# Side-chain replacements in a minibinder against a *Mycobacterium adipatum* deazaflavin-dependent nitroreductase

Nitroreductase target sequence: MEDQPAVAVAHPPQSLLDLVNRVLKVALKTPLGGLAGDFMLVAFTGRKSGKRYATPVSAHVLDGALYVVLEAQWKYNFRDGADAQVSYRGKTRTMRGELITEPGAVADIADRIAKSYSPKKAQRQMGMAFRDGAYPTLDQWEESARRLKIAAIKLT

Starting minibinder sequence (79 residues): LIEALERLIRELDAEGNGYAADAMAFLVSVIENASPEQKRRIYEALLPIFQDFYAATGDPKLKANARDIVRGLKEKLAQ

Here is the predicted structure of the unmutated complex.
Amino acid sequence: MEDQPAVAVAHPPQSLLDLVNRVLKVALKTPLGGLAGDFMLVAFTGRKSGKRYATPVSAHVLDGALYVVLEAQWKYNFRDGADAQVSYRGKTRTMRGELITEPGAVADIADRIAKSYSPKKAQRQMGMAFRDGAYPTLDQWEESARRLKIAAIKLT
Amino acid sequence: LIEALERLIRELDAEGNGYAADAMAFLVSVIENASPEQKRRIYEALLPIFQDFYAATGDPKLKANARDIVRGLKEKLAQ
């Protein structure tokens, strides 16, 4: 019996991911970066390496705060809070990033973000595939957050 | 150049790479609204990026799209 997971995370080839990241860095650092407000650039210092990183991500807005929803390892640089330089809608400012990993809290955030879009657009904007293309339930989000280690970063 | 980028966008969408397609669509919007000086700086930044992608991608359709984009960038920079 083959069961499709309620949530799967897209894993594009590394060459495509490198292209996208580099293109977004070019576009987001221009004064014209505000033309498409769905992306932002998050720059931070790696805790282990001391190196500066900048990563383009989808920008999600809930209750006036910016959120990143992700499973990538760089999220752990925001454990117990950290500052980031965020380039969003043509402006760069320092924001405080707080990592949220508790599966129920992540599920609530992910559900609210997904429902701010149609089911198809949510999958696109969040880099995920939903079972039957339908919004996951809160229980499915919570299970998926545990299994896939999905977290959120709240930027304020 | 815009036409080549739009072909890449359509191919990325067709492959299920919507996030990548949206990133390229954002790039097109930036280019279309840029001054001639801004366009030149953008093209100069993009050329090595798309050359690297052309060399690295194993997808024949994306490789062909990347080649067209590199050619378009070179033509714009030669003007």

The site was a largely hydrophobic helical surface running from target S15 to L35, together with target A36, F39 and R124. Binder helices 2 and 3 covered most of it, and salt bridges joined binder D13 and D22 to target R124, and binder D52 to target R22.

All structures and outcomes described here were model predictions, not experimental results. Each variant was made from the current lead, initially the starting design, and compared with it.

## F53→Y

Variant F53→Y had a predicted affinity similar to that of the current lead. From binder helix 3, tyrosine lay against target S15, L16 and L19, just as phenylalanine had. The added hydroxyl found no new partner, and the replacement was not kept.

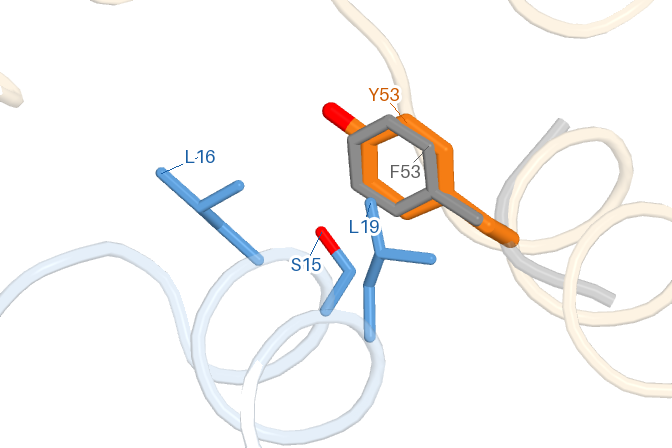
F53→Y beside target S15, L16 and L19, with the old side chain in gray, the new one in orange and target residues in blue. Dashes in these pictures mark polar contacts in a single prediction; the discussion ignores those that don't recur across predictions.

## L27→F

With L27→F, modelled binding stayed about level. The leucine in binder helix 2 touched target V23, and the larger phenylalanine also reached target V26 and A27. Covering more of the hydrophobic helix brought no evident benefit, so L27 remained.

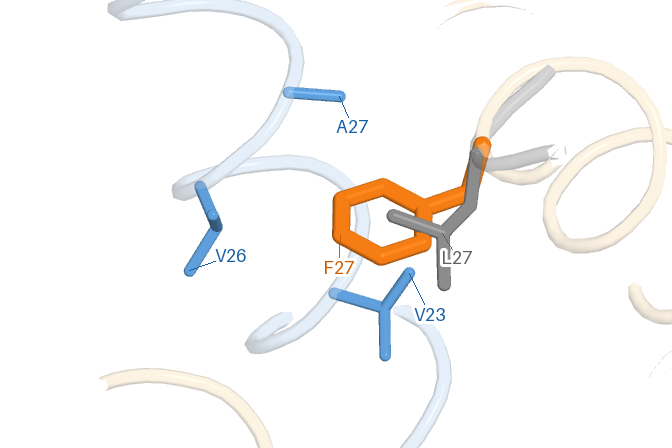
L27→F with target V23, V26 and A27.

## V30→W

The V30→W variant was predicted to bind less tightly than the current lead. Valine in binder helix 2 contacted target L32, while tryptophan added target V26 and A27 and a hydrogen bond to target T30. Elsewhere, binder Y19 lost target L24 and binder F26 lost target L28. The bulky indole may have disturbed the seating of the helix, and it was discarded.

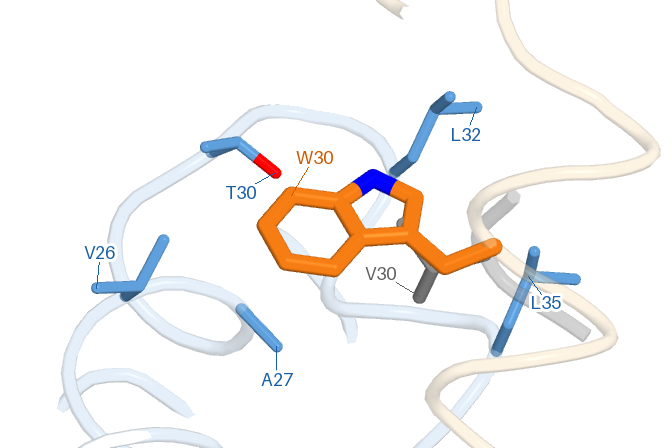
V30→W with target V26, A27, T30, L32 and L35.

## G18→D

Variant G18→D had a lower computed affinity than the current lead. Glycine, at the start of binder helix 2, only grazed target R124, whereas aspartate rested against it without forming a salt bridge. A side chain here may have crowded an arginine already engaged by binder D13 and D22. Glycine was retained.

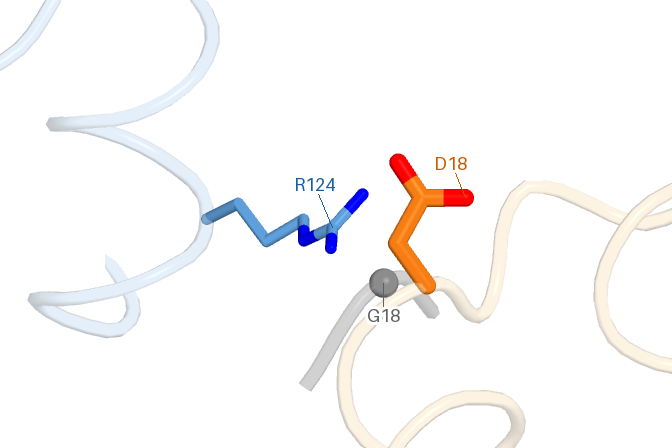
G18→D with target R124.

## Y19→M

Predicted binding changed little with Y19→M. Tyrosine in binder helix 2 spanned target V20, L24 and F39. Methionine held only F39, a target residue that binder F26 no longer reached. The full tyrosine footprint therefore seemed dispensable, although the replacement was not adopted.

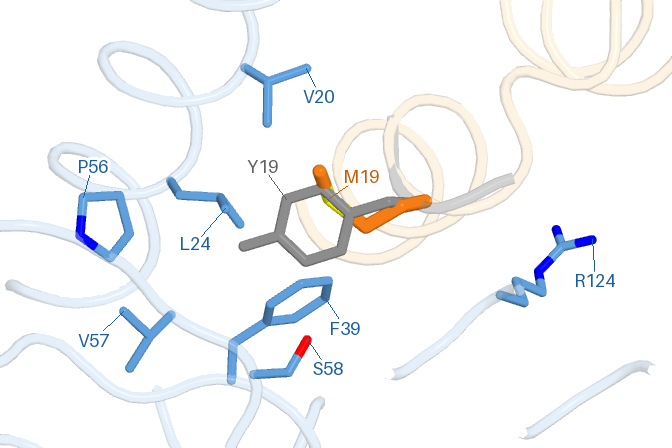
Y19→M with nearby target residues, including V20, L24 and F39.

## F26→D

The F26→D variant was predicted to bind more tightly, and it became the current lead. Phenylalanine in binder helix 2 had contacted target L24, A27, L28, G33, A36 and F39, of which aspartate kept only A36 and F39. Binder V30 gained target A27, while binder Y19 lost target L24. A carboxylate is an unlikely match for these nonpolar neighbors, so the benefit may have come from removing a ring that hindered the fit between the helices.

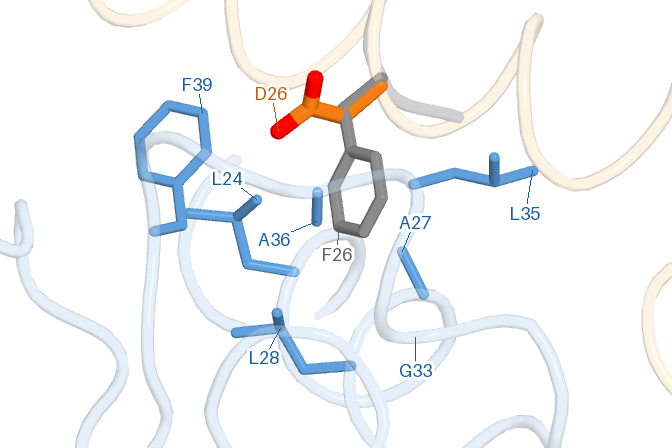
F26→D with target L24, A27, L28, G33, L35, A36 and F39.

## G18→N

Variant G18→N had a lower predicted affinity than the current lead, which now carried D26. In that lead, the backbone of binder G18 formed a hydrogen bond to target R124, which asparagine exchanged for a packing contact. Since neutral and acidic replacements both fared worse, glycine's small size or backbone freedom probably mattered more than charge. G18 stayed.

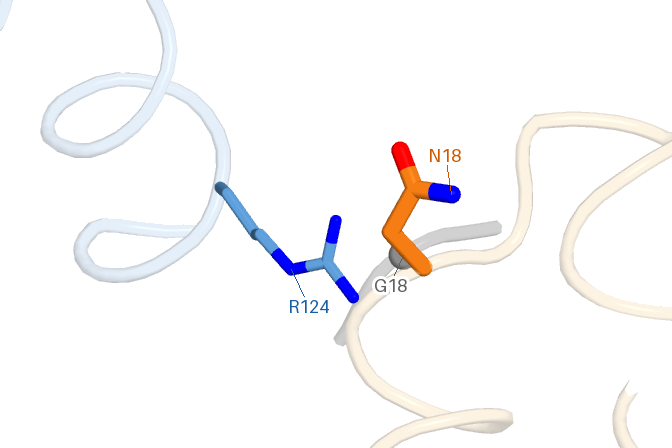
G18→N with target R124.

## F53→S

Modelled binding went down with F53→S. Serine in binder helix 3 still touched target L19 but no longer reached target S15 or L16. The small polar side chain presumably left exposed a surface that the ring had covered, and it was not carried forward.

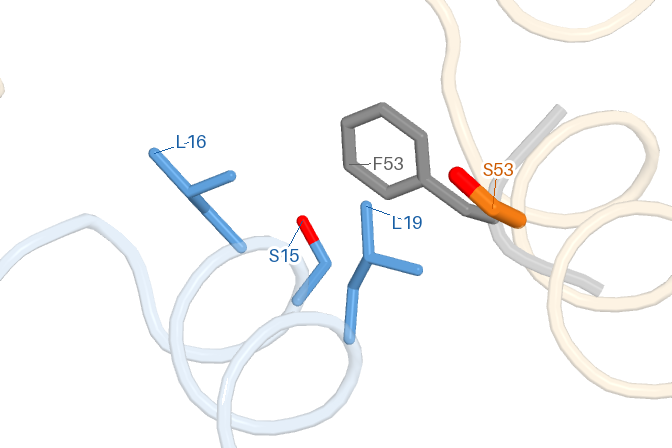
F53→S with target S15, L16 and L19.

## D26→V

The D26→V variant was expected to bind about as tightly as the current lead. Valine met target A36 and F39, as aspartate had, and binder V30 gained target L35. The similar result with a small nonpolar residue suggested that the earlier gain at this position owed more to reduced bulk than to negative charge. D26 remained.

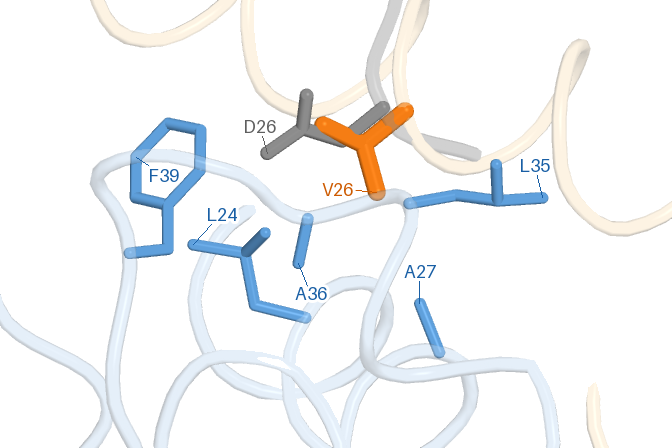
D26→V with target L24, A27, L35, A36 and F39.

## F53→L

Variant F53→L had a lower computed affinity than the current lead and was set aside. Like serine, leucine kept target L19 but lost target S15 and L16. Binder A23 gained target V20, while binder D22 and V30 lost target F39 and A27, respectively. Hydrophobicity alone appeared insufficient, because only the aromatic residues tried here spanned the whole patch.

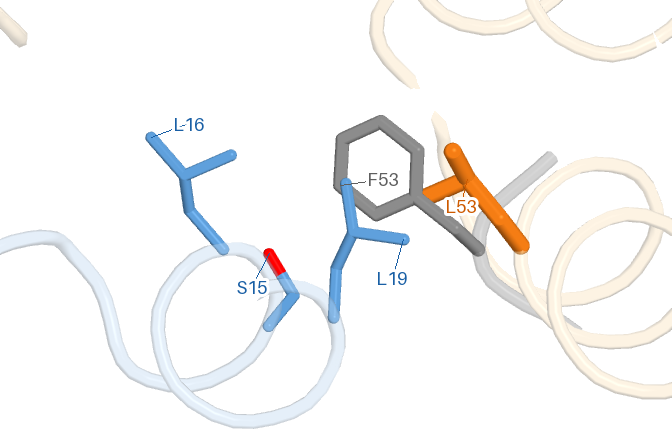
F53→L with target S15, L16 and L19.

## Y19→W

With Y19→W, predicted binding held steady. Tyrosine contacted target V20 and F39 in the current lead, whereas tryptophan lay against target P12, L16, L17 and V20, and binder A23 picked up target F39. One set of nonpolar contacts apparently substituted for another, and Y19 was kept.

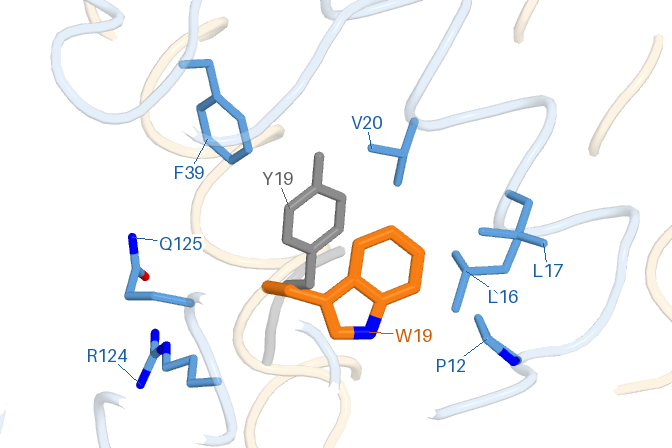
Y19→W with nearby target residues, including P12, L16, L17, V20 and F39.

## V30→I

The V30→I variant was predicted to bind more tightly and became the current lead, with D26 retained. Valine had touched target A27 and T30, whereas isoleucine contacted target A27, L32 and L35. Binder D22 lost target F39, and binder L46 lost target V26. The extra carbon plausibly let this branched side chain settle against the target leucines without the bulk of tryptophan, although tryptophan had been tried only with binder F26 present.

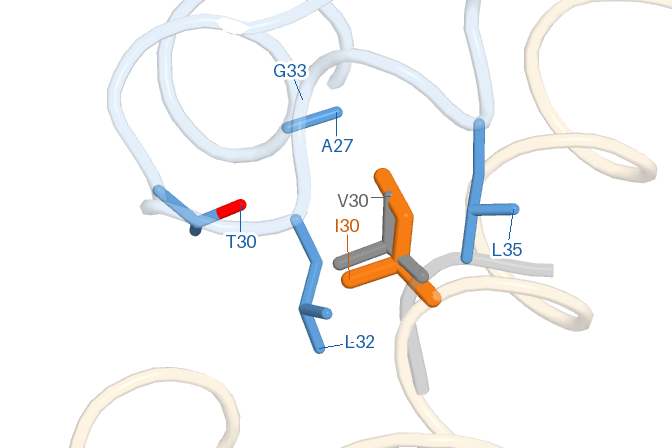
V30→I with target A27, T30, L32, G33 and L35.

## A45→E

Variant A45→E had a modelled affinity similar to that of the current lead. Alanine and glutamate each contacted target V26 from binder helix 3. Target K29 lay nearby, but no salt bridge to it appeared, which may explain why the charge added little. A45 remained.

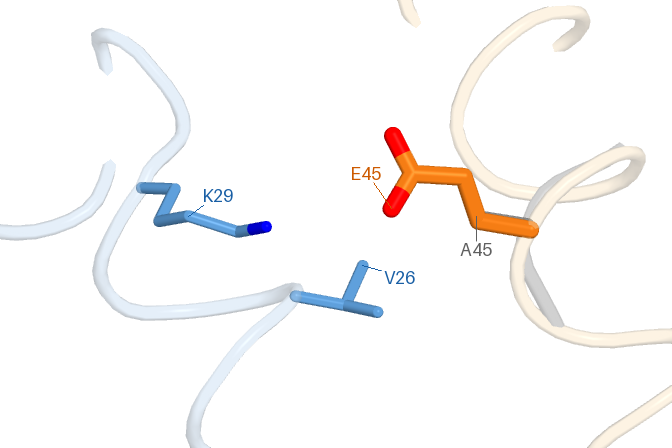
A45→E with target V26 and K29.

## N33→L

Computed binding was essentially unchanged by N33→L. Both side chains, near the end of binder helix 2, leaned on target L35. Leucine was the closer chemical match, but this peripheral contact may have been too exposed to reward it. N33 was retained.

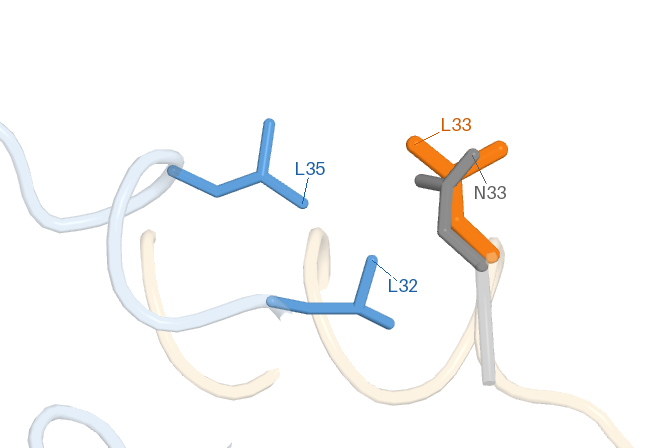
N33→L with target L32 and L35.

## A23→L

The A23→L variant was predicted to bind far less tightly than the current lead and was discarded. Alanine in binder helix 2 faced target L24 at the center of the interface. Leucine also reached target V20 and V23, but binder M24 lost target V20. The larger side chain probably acted as a wedge where the helices needed to approach closely.

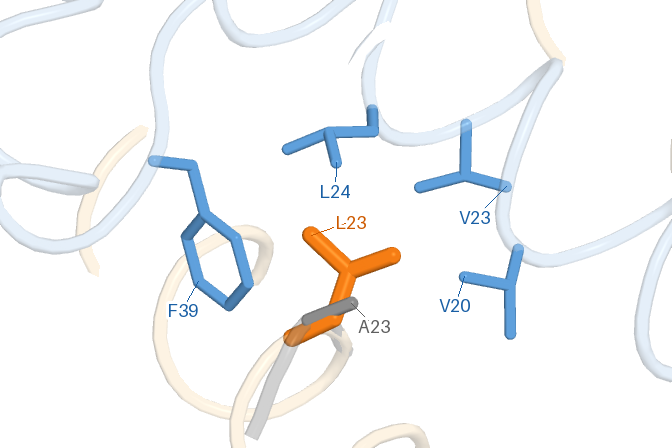
A23→L with target V20, V23, L24 and F39.

## Y43→F

Variant Y43→F had a predicted affinity close to that of the current lead. Neither residue made a persistent target contact from this position in binder helix 3, consistent with the hydroxyl mattering little to the interface. Y43 stayed.

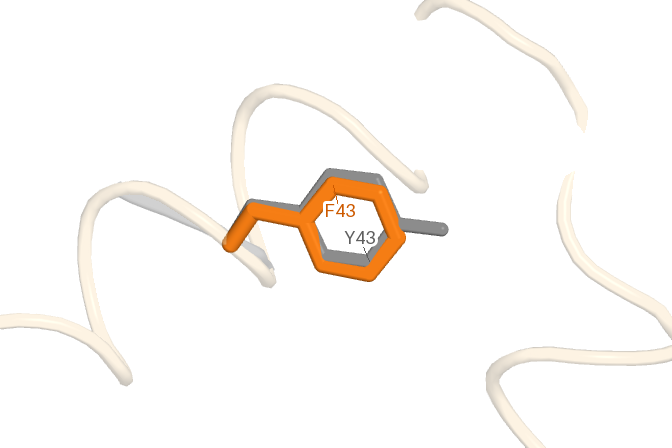
Y43→F, with no target residue near enough to be drawn.

## A56→L

With A56→L, modelled binding stayed about the same. Alanine in binder helix 3 only brushed target S15, and leucine did no more. The position seemed to lie beyond the useful hydrophobic surface, and the replacement was not kept.

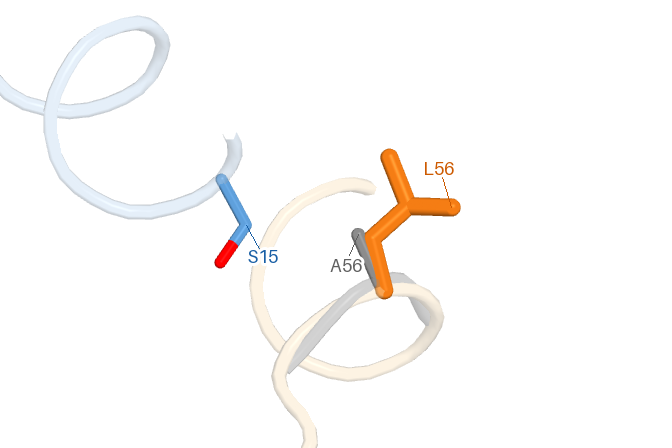
A56→L with target S15.

## The final design: F26→D + V30→I

The best design overall carried F26→D + V30→I. It was predicted to bind more tightly than the starting design, and its interface was modelled with confidence.

Final minibinder sequence: LIEALERLIRELDAEGNGYAADAMADLVSIIENASPEQKRRIYEALLPIFQDFYAATGDPKLKANARDIVRGLKEKLAQ

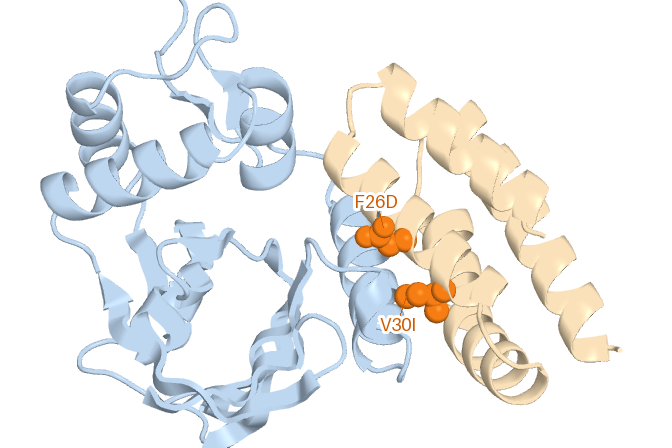
The final complex, with the target in pale blue, the binder in pale orange and the side chains introduced by F26→D + V30→I as orange spheres.

## What the predictions favored

The predictions favored a close-fitting nonpolar face against the target helix, formed by binder Y19, A20, A23, M24, L27, F50 and F53. Salt bridges from binder D13 and D22 to target R124, and from binder D52 to target R22, flanked this face, although those acidic residues were never varied.

On the binder, the preferred residues were glycine at 18 beside target R124, alanine at 23 against target L24, and a compact residue such as aspartate or valine at 26 near target A36. Binder position 30 did best with isoleucine against target A27, L32 and L35, and position 53 with phenylalanine or tyrosine across target S15, L16 and L19. Binder positions 19, 27, 33, 43, 45 and 56 tolerated the replacements tried without gaining from them.

The predictions disfavored aspartate or asparagine at binder position 18, the large rings tried at 26 and 30, loss of the ring at 53 and, above all, leucine at 23. On this surface, matching each side chain to the available space appeared to matter more than reaching additional target residues.